Interviewer: What is the target, and where is the site?

Designer: It is a DUF4145 domain-containing protein from Rhodococcus. The site is a mostly helical surface with an adjoining loop. All structures and outcomes here are computed, with no experiment behind them.

Interviewer: The target sequence is: MAPIHWWPFPGADTSNMRGIVPDRMATMYEEGMRSLSVQAPHAAAVMARGVLAFLVQERGSGEAKSQRNLYEKLKKMVEEGDIPPSFKEWVDVIRTTGNAGAHPDEYEEVSQDEAADRLSLAYGLIDQLYIQPDRVAKMKRARKVPKG

The starting nanobody, numbered sequentially rather than by an antibody scheme, is: QVQLQESGGGTVQPGGSLKLSCSAAPEDIFSLSRMGWFRQAPGQEREFVAGIYMILGFTYYADSVKGRFTISRDNAMNAVYLQMNSVKAEDTAVYYCAALPPSKSSLSAENYSYWGQGTQVTVSS

Computed backbone of the complex, before any changes:
């Protein structure tokens, strides 16, 4: 039985990342989440891909950036330890299914679930590569700063 | 390899409440995309009840339980819960916890890779 795919509107709240990630990345993520919430999965997937591409440019090694497509770039980042190994299977959600390897000008069939998984990958990497390191850095600064 | 274990089933009066729990091992939440609850009454097909996207936190429900049941997660315990309120006789079933890895894109029962053994919920007057 296919489950009923219903969300309460989640709000495109990016308050936890503003001031931590580049504004453009947060805006793309926000637009992706809005698109998902109105059941526009192709638009959501486009935004998720944008977030991930931006992330690769910000955090990828030269070798990772030189890979031929976004999937291979992210896969290289996992191999190099820049993305935690727990995301190894997650990277596969960015790979086009069905007509895999389709030309850039071909329409990609994306379900609501597939778009949600791509946004989940984008958020997970934002959390691990931006939010959590910022939290740790702030904790270390708080311990080093003398009172008074 | 993910192993799921349900708990919290039992007998409850109509209009009452019951909370089901499902723990996952190993405890790495990034190994799973979605977790959810299905139920099966005698002679019926297994039906979806509620689900949650493990990273995004979005929840979704079958119409028959919307407003009465709430799914939630506990990242520290690597667990998912189903709070059942205002229960009805029609909620009597074996409840199964299920999980879907990130490479799967469907919410249908056929695509869930991991299943618990089930816990009985009986609503009796």
């Amino acid at each position: 039985m296919a489950p009923i795919h219903w969300w309460p509107f989640p709000g495109a709240d990016t308050s936890n990342m503003r001031g931590i990630v580049p504004d453009r990345m947060a805006t793309m993520y926000e637009e992706g989440m809005r698109s998902l919430s109105v059941q526009a999965p192709h638009a959501a997937a486009v935004m998720a891909r944008g977030v991930l591409a931006f992330l690769v440019q910000e955090r990828g090694s030269g070798e990772a950036k030189s890979q031929r497509n976004l999937y291979e770039k992210l896969k290289k980042m996992v191999e190099e330890g820049d993305i935690p190994p727990s995301f190894k299977e997650w990277v596969d959600v960015i790979r086009t299914t069905g007509n895999a390897g389709a030309h850039p000008d071909e329409y990609e069939e994306v379900s609501q679930d597939e778009a949600a998984d791509r946004l989940s990958l984008a958020y997970g990497l934002i959390d691990q590569l931006y939010i959590q390191p910022d939290r740790v850095a702030k904790m270390k600064r708080a311990r080093k700063v003398p009172k008074g | 390899q993910v192993q799921l274990q349900e708990s919290g089933g039992g007998t409850v009066q109509p209009g009452g409440s019951l909370k089901l729990s499902c723990s996952a091992a190993p405890e790495d939440i990034f190994s799973l995309s979605r977790m959810g609850w299905f139920r099966q009454a005698p002679g019926q097909e297994r039906e979806f009840v509620a689900g949650i996207y493990m990273i995004l936190g979005f929840t979704y429900y079958a119409d028959s339980v919307k407003g009465r049941f709430t799914i939630s997660r506990d990242n520290a315990m690597n667990a998912v819960y189903l709070q059942m309120n205002s229960v009805k006789a029609e909620d009597t079933a074996v409840y199964y916890c299920a999980a879907l890895p990130p490479s799967k894109s469907s919410l249908s029962a056929e695509n869930y890779s991991y299943w618990g053994q089930g816990t009985q919920v009986t609503v009796s007057s």

Each round makes substitutions in the baseline, the best binder so far. What does F30->L/S33->A do in CDR1?

Designer: F30's backbone hydrogen-bonds to target W90, while S33 rests against W90 and hydrogen-bonds to target D117. The variant scores below the baseline. The pose shifts, keeping the W90 contacts but losing the D117 bond. Either substitution could be responsible.

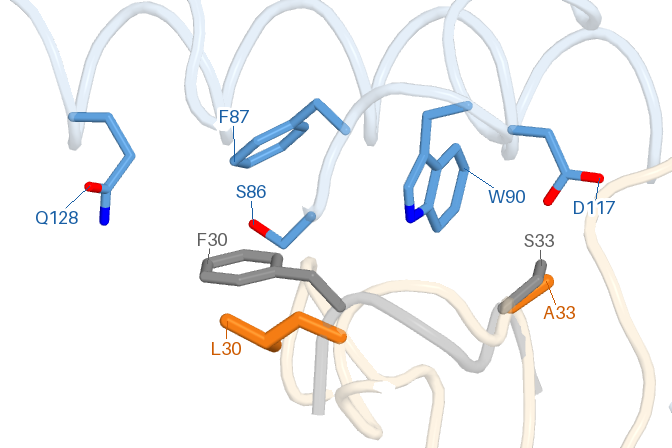
F30->L/S33->A near target F87, W90 and D117, with old side chains gray, new ones orange and target residues blue. Each close-up shows one of several predicted models, with close polar atoms joined by dashes; the description keeps to bonds found in a majority of the models.

Interviewer: And L32->Y/S103->N?

Designer: L32 grazes target W90, and S103, in CDR3, grazes target V93. Predicted affinity falls. Y32 stays peripheral, while N103 meets target E114 and makes a backbone hydrogen bond to D117. The shifted pose takes binder S33 off W90, perhaps outweighing those gains.

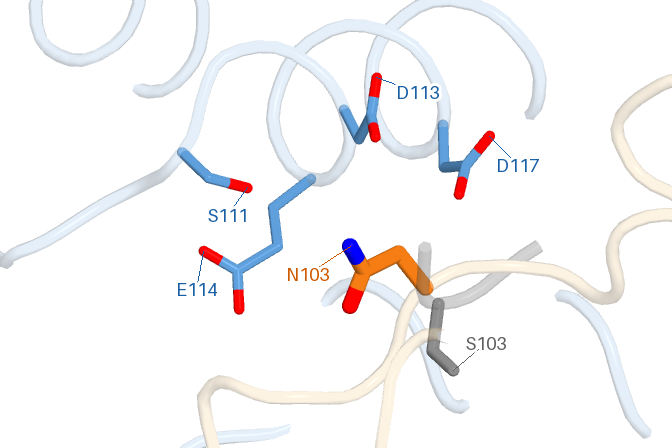
S103->N near target D113, E114 and D117.

Interviewer: What about S33->F/L107->F?

Designer: S33 touches target W90 and D117; L107, in CDR3, has no steady partner. The modelled interface deteriorates sharply, leaving no reliable pose. A phenyl ring may be too bulky at position 33.

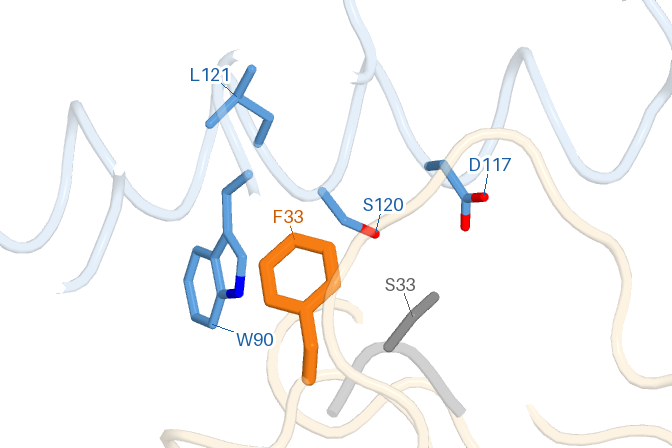
S33->F near target W90, D117 and S120.

Interviewer: How does F30->V/L56->S fare?

Designer: F30 has its backbone bond to target W90, and L56, in CDR2, lies against target M33 and S120. This comes out far behind in the prediction, with no dependable placement. Shrinking both hydrophobic side chains probably sacrifices buried surface.

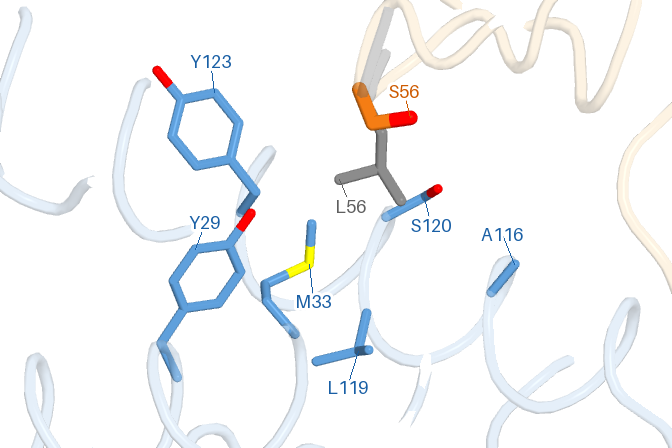
L56->S near target Y29, M33 and S120.

Interviewer: And L56->N/P102->L?

Designer: L56 covers target M33 and S120; P102, in CDR3, sits against target E89 and W90. Predicted binding is reduced. In a different pose, L102 adds target V93, but N56 trades leucine's partners for target Y123. A polar amide may suit the methionine surface poorly.

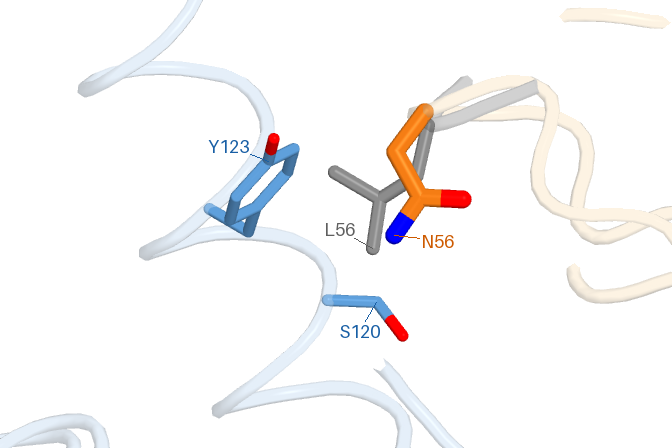
L56->N near target S120 and Y123.

Interviewer: What happens with Y53->H/A109->P?

Designer: Y53, in CDR2, hydrogen-bonds to target D113 and leans on A116; A109, in CDR3, has no stable contact. Predicted affinity falls steeply, and the pose becomes uncertain. Histidine may lack tyrosine's reach, or proline may distort CDR3.

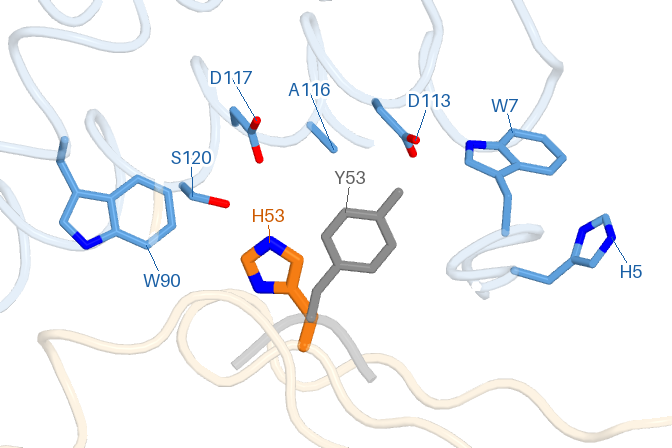
Y53->H near target D113, A116 and D117.

Interviewer: And Y53->P/P102->Q?

Designer: Y53 engages target D113 and A116, and P102 target E89 and W90. The pair scores far below the baseline. No convincing pose emerges, plausibly because two contacting loops change in both side chain and backbone freedom.

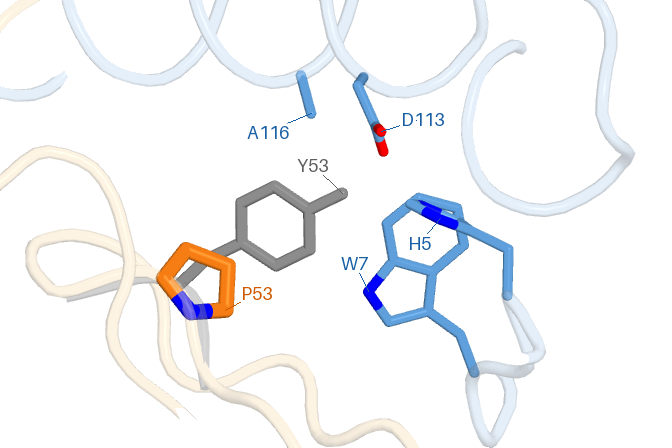
Y53->P near target D113 and A116.

Interviewer: What does I55->Y/S105->H do?

Designer: I55, in CDR2, nestles against target W90 and S120; S105, in CDR3, lacks a regular partner. The modelled interface deteriorates. Y55 adds target F87, Y123 and G124, and H105 brushes target D113 and E114. The added contacts don't explain the result, though the pose does shift.

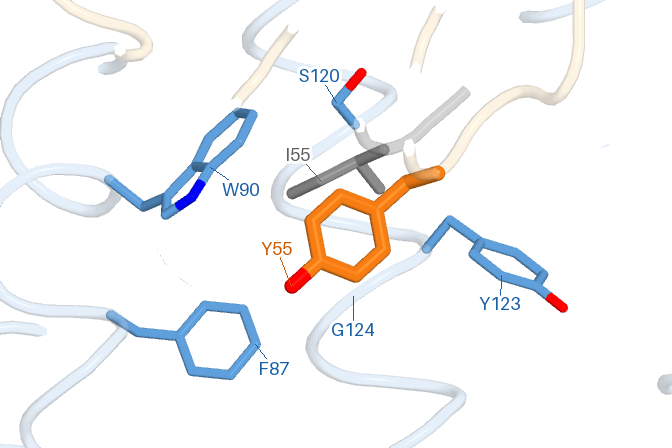
I55->Y near target F87, W90 and Y123.

Interviewer: How about Y53->W/T59->V?

Designer: Y53 contacts target D113 and A116, while T59, also in CDR2, skims target W7. Predicted binding is reduced. W53 meets target W7, F9 and A116 without the D113 bond, and V59 has no steady contact. The shifted pose brings binder Y60 onto target P8, but pulls binder L56 off target M33 and puts binder E27 near target E89. The lost contacts and like charges probably cost more than the new packing returns.

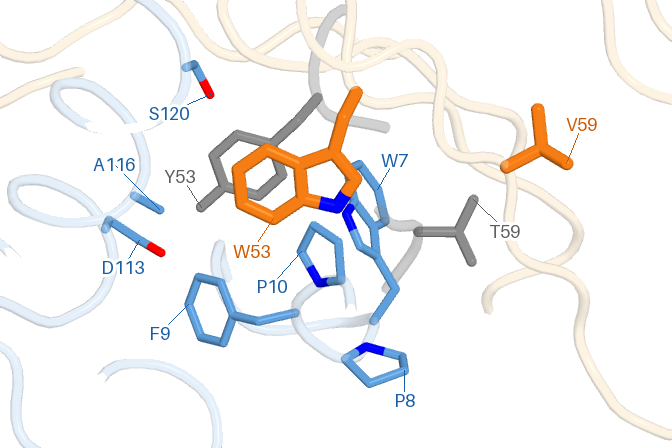
Y53->W/T59->V near target W7, F9, D113 and A116.

Interviewer: And L32->K/L107->V?

Designer: L32 only brushes target W90, and L107 makes no lasting contact. Predicted affinity drops sharply, with no trustworthy pose. Contacts don't account for this; the leucines might support the binder's own loops.

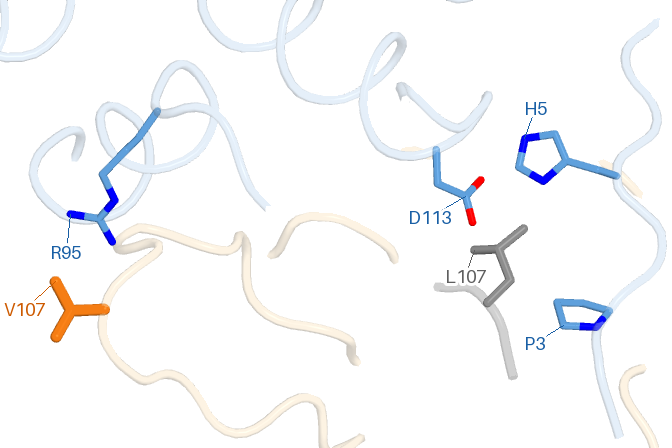
L107->V with target H5, R95 and D113.

Interviewer: What of Y53->D/A109->S?

Designer: Y53 bonds to target D113 and touches A116; A109 has no consistent partner. The variant comes out far behind in the prediction and cannot be placed reliably. Aspartate removes the ring and may be repelled by D113.

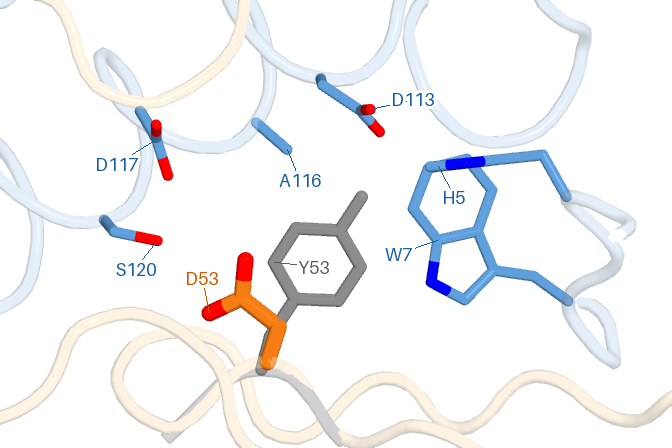
Y53->D near target D113, A116 and D117.

Interviewer: And S33->N/L56->Y?

Designer: S33 meets target W90 and D117, and L56 target M33 and S120. Predicted binding is greatly reduced, and the pose is unresolved. Both replacements are larger, so crowding is plausible.

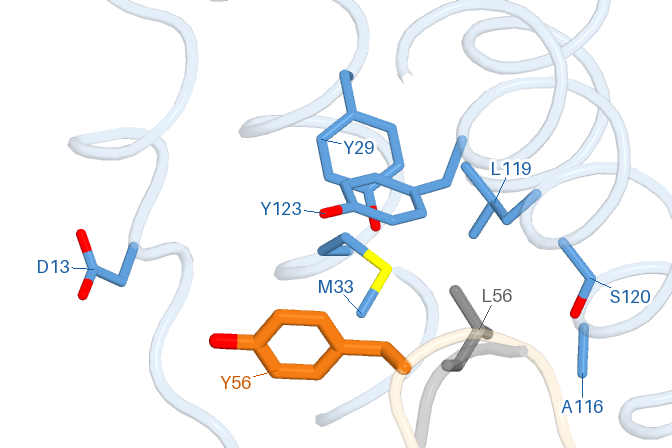
L56->Y near target Y29, M33 and L119.

Interviewer: What happens with L56->I/T59->P?

Designer: L56 lies on target M33 and S120, and T59 grazes target W7. The modelled interface improves, making this the new baseline. With a shift in pose, I56 keeps leucine's partners and adds target Y29, A116 and L119, while P59 meets target F9. Binder F30, Y53 and F58 gain packing against target Q128, D113 and S37, respectively. Isoleucine's branching may fit this hydrophobic patch better, and proline may stiffen CDR2, but their contributions can't be separated.

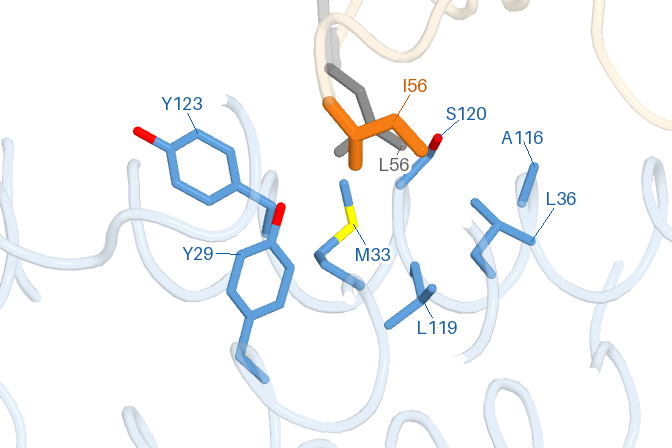
L56->I near target Y29, M33, A116 and L119.

Interviewer: From there, what does S33->G/I56->P do?

Designer: S33 still touches target W90 and D117, and I56 fills the patch around target M33. This scores far below the baseline, without a credible pose. Glycine may loosen CDR1, and proline may bend CDR2 out of shape.

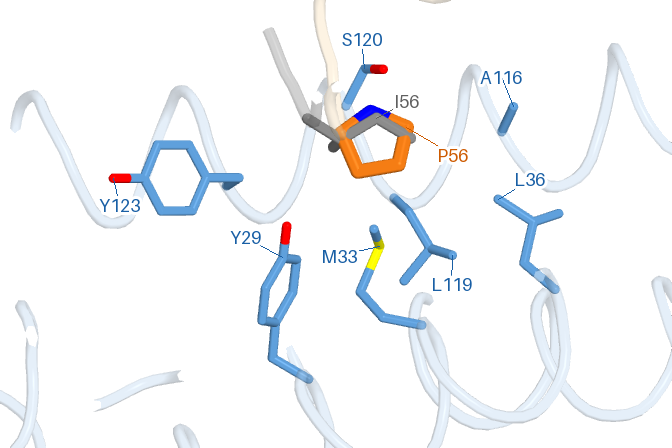
I56->P near target M33, L119 and S120.

Interviewer: And F30->V/L32->P?

Designer: F30 now lies against target F87 and Q128, with its backbone bond to W90, which binder L32 skims. Predicted affinity falls. V30 has no steady contact, and P32 remains marginal. As the pose shifts, binder I56 loses target Y29 and L119, and binder S106 its backbone bond to target D113. Valine is probably too short, though proline could also reshape the loop.

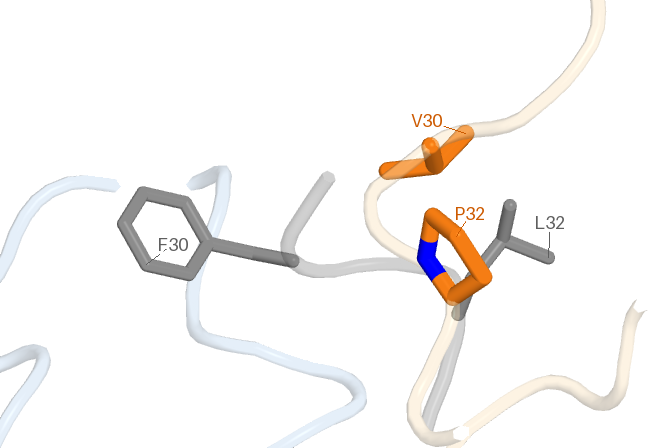
F30->V/L32->P, with no target residue near enough to draw.

Interviewer: How does S33->A/M54->W fare?

Designer: S33 rests on target W90 and bonds to D117; M54, in CDR2, has no persistent contact. The pair comes out ahead in the prediction and becomes the baseline. A33 keeps only W90, and W54 finds no steady partner. Binder F30 gains target G124, and binder F58 and P59 gain target P10, while binder I56 loses target Y29 and binder S103 its backbone bond to D117. Serine's hydrogen bond appears dispensable here. The loops may settle more favorably, but neither substitution can take the credit alone.

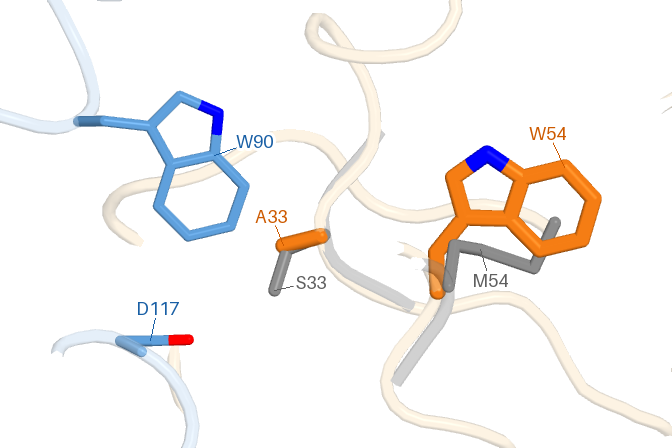
S33->A/M54->W with target W90 and D117.

Interviewer: And F30->L/S105->D?

Designer: F30 touches target F87, G124 and Q128 and bonds to W90; S105 grazes target D113. Predicted binding is reduced. L30 retains only F87 and the W90 backbone bond, D105 has no stable contact, and binder I56 loses target L119. Leucine probably covers less surface than the ring, and aspartate may be unwelcome near acidic D113.

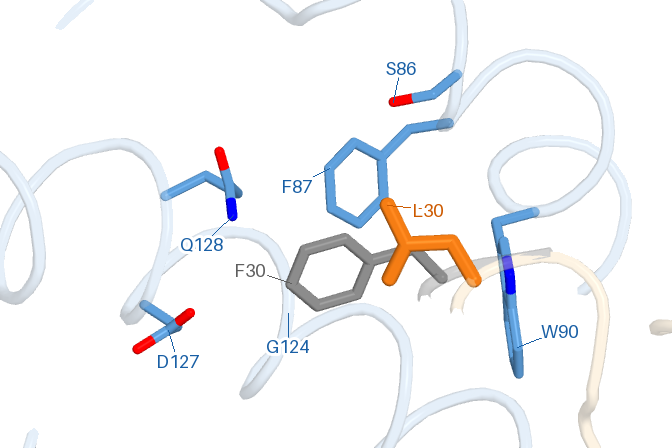
F30->L near target F87, W90, G124 and Q128.

Interviewer: Which design is best overall?

Designer: The one carrying S33->A/M54->W/L56->I/T59->P. It scores far above the start, with a confidently predicted interface. Its sequence is: QVQLQESGGGTVQPGGSLKLSCSAAPEDIFSLARMGWFRQAPGQEREFVAGIYWIIGFPYYADSVKGRFTISRDNAMNAVYLQMNSVKAEDTAVYYCAALPPSKSSLSAENYSYWGQGTQVTVSS

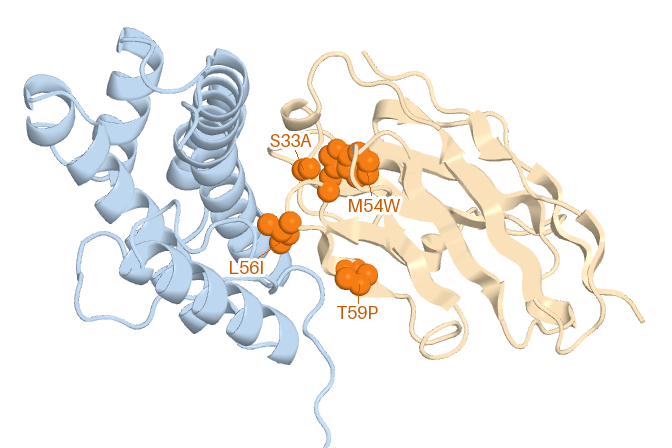
The final complex, with the target pale blue, the binder pale orange and side chains that differ from the start as orange spheres.

Interviewer: What does this target want from a binder?

Designer: The predictions favor hydrophobic cover around target W90: a small residue at binder position 33, isoleucine at 55 and proline at 102, with phenylalanine at 30 reaching target F87, G124 and Q128. Around target M33, they favor isoleucine at binder position 56 beside F58, with P59 against target P10. Binder W54 is carried along without a clear contact role.

Polar contacts complete the modelled interface. Binder R34 forms salt bridges with target D113 and D117, binder Y53 hydrogen-bonds to D113, and binder D28 to target S86.

Since the substitutions come in pairs, rules for single positions remain inferences. Still, the predictions argue against shrinking binder F30, enlarging position 33 or 55, replacing Y53 or L32, putting polar, aromatic or proline residues at 56, and bringing acidic side chains near the target's own.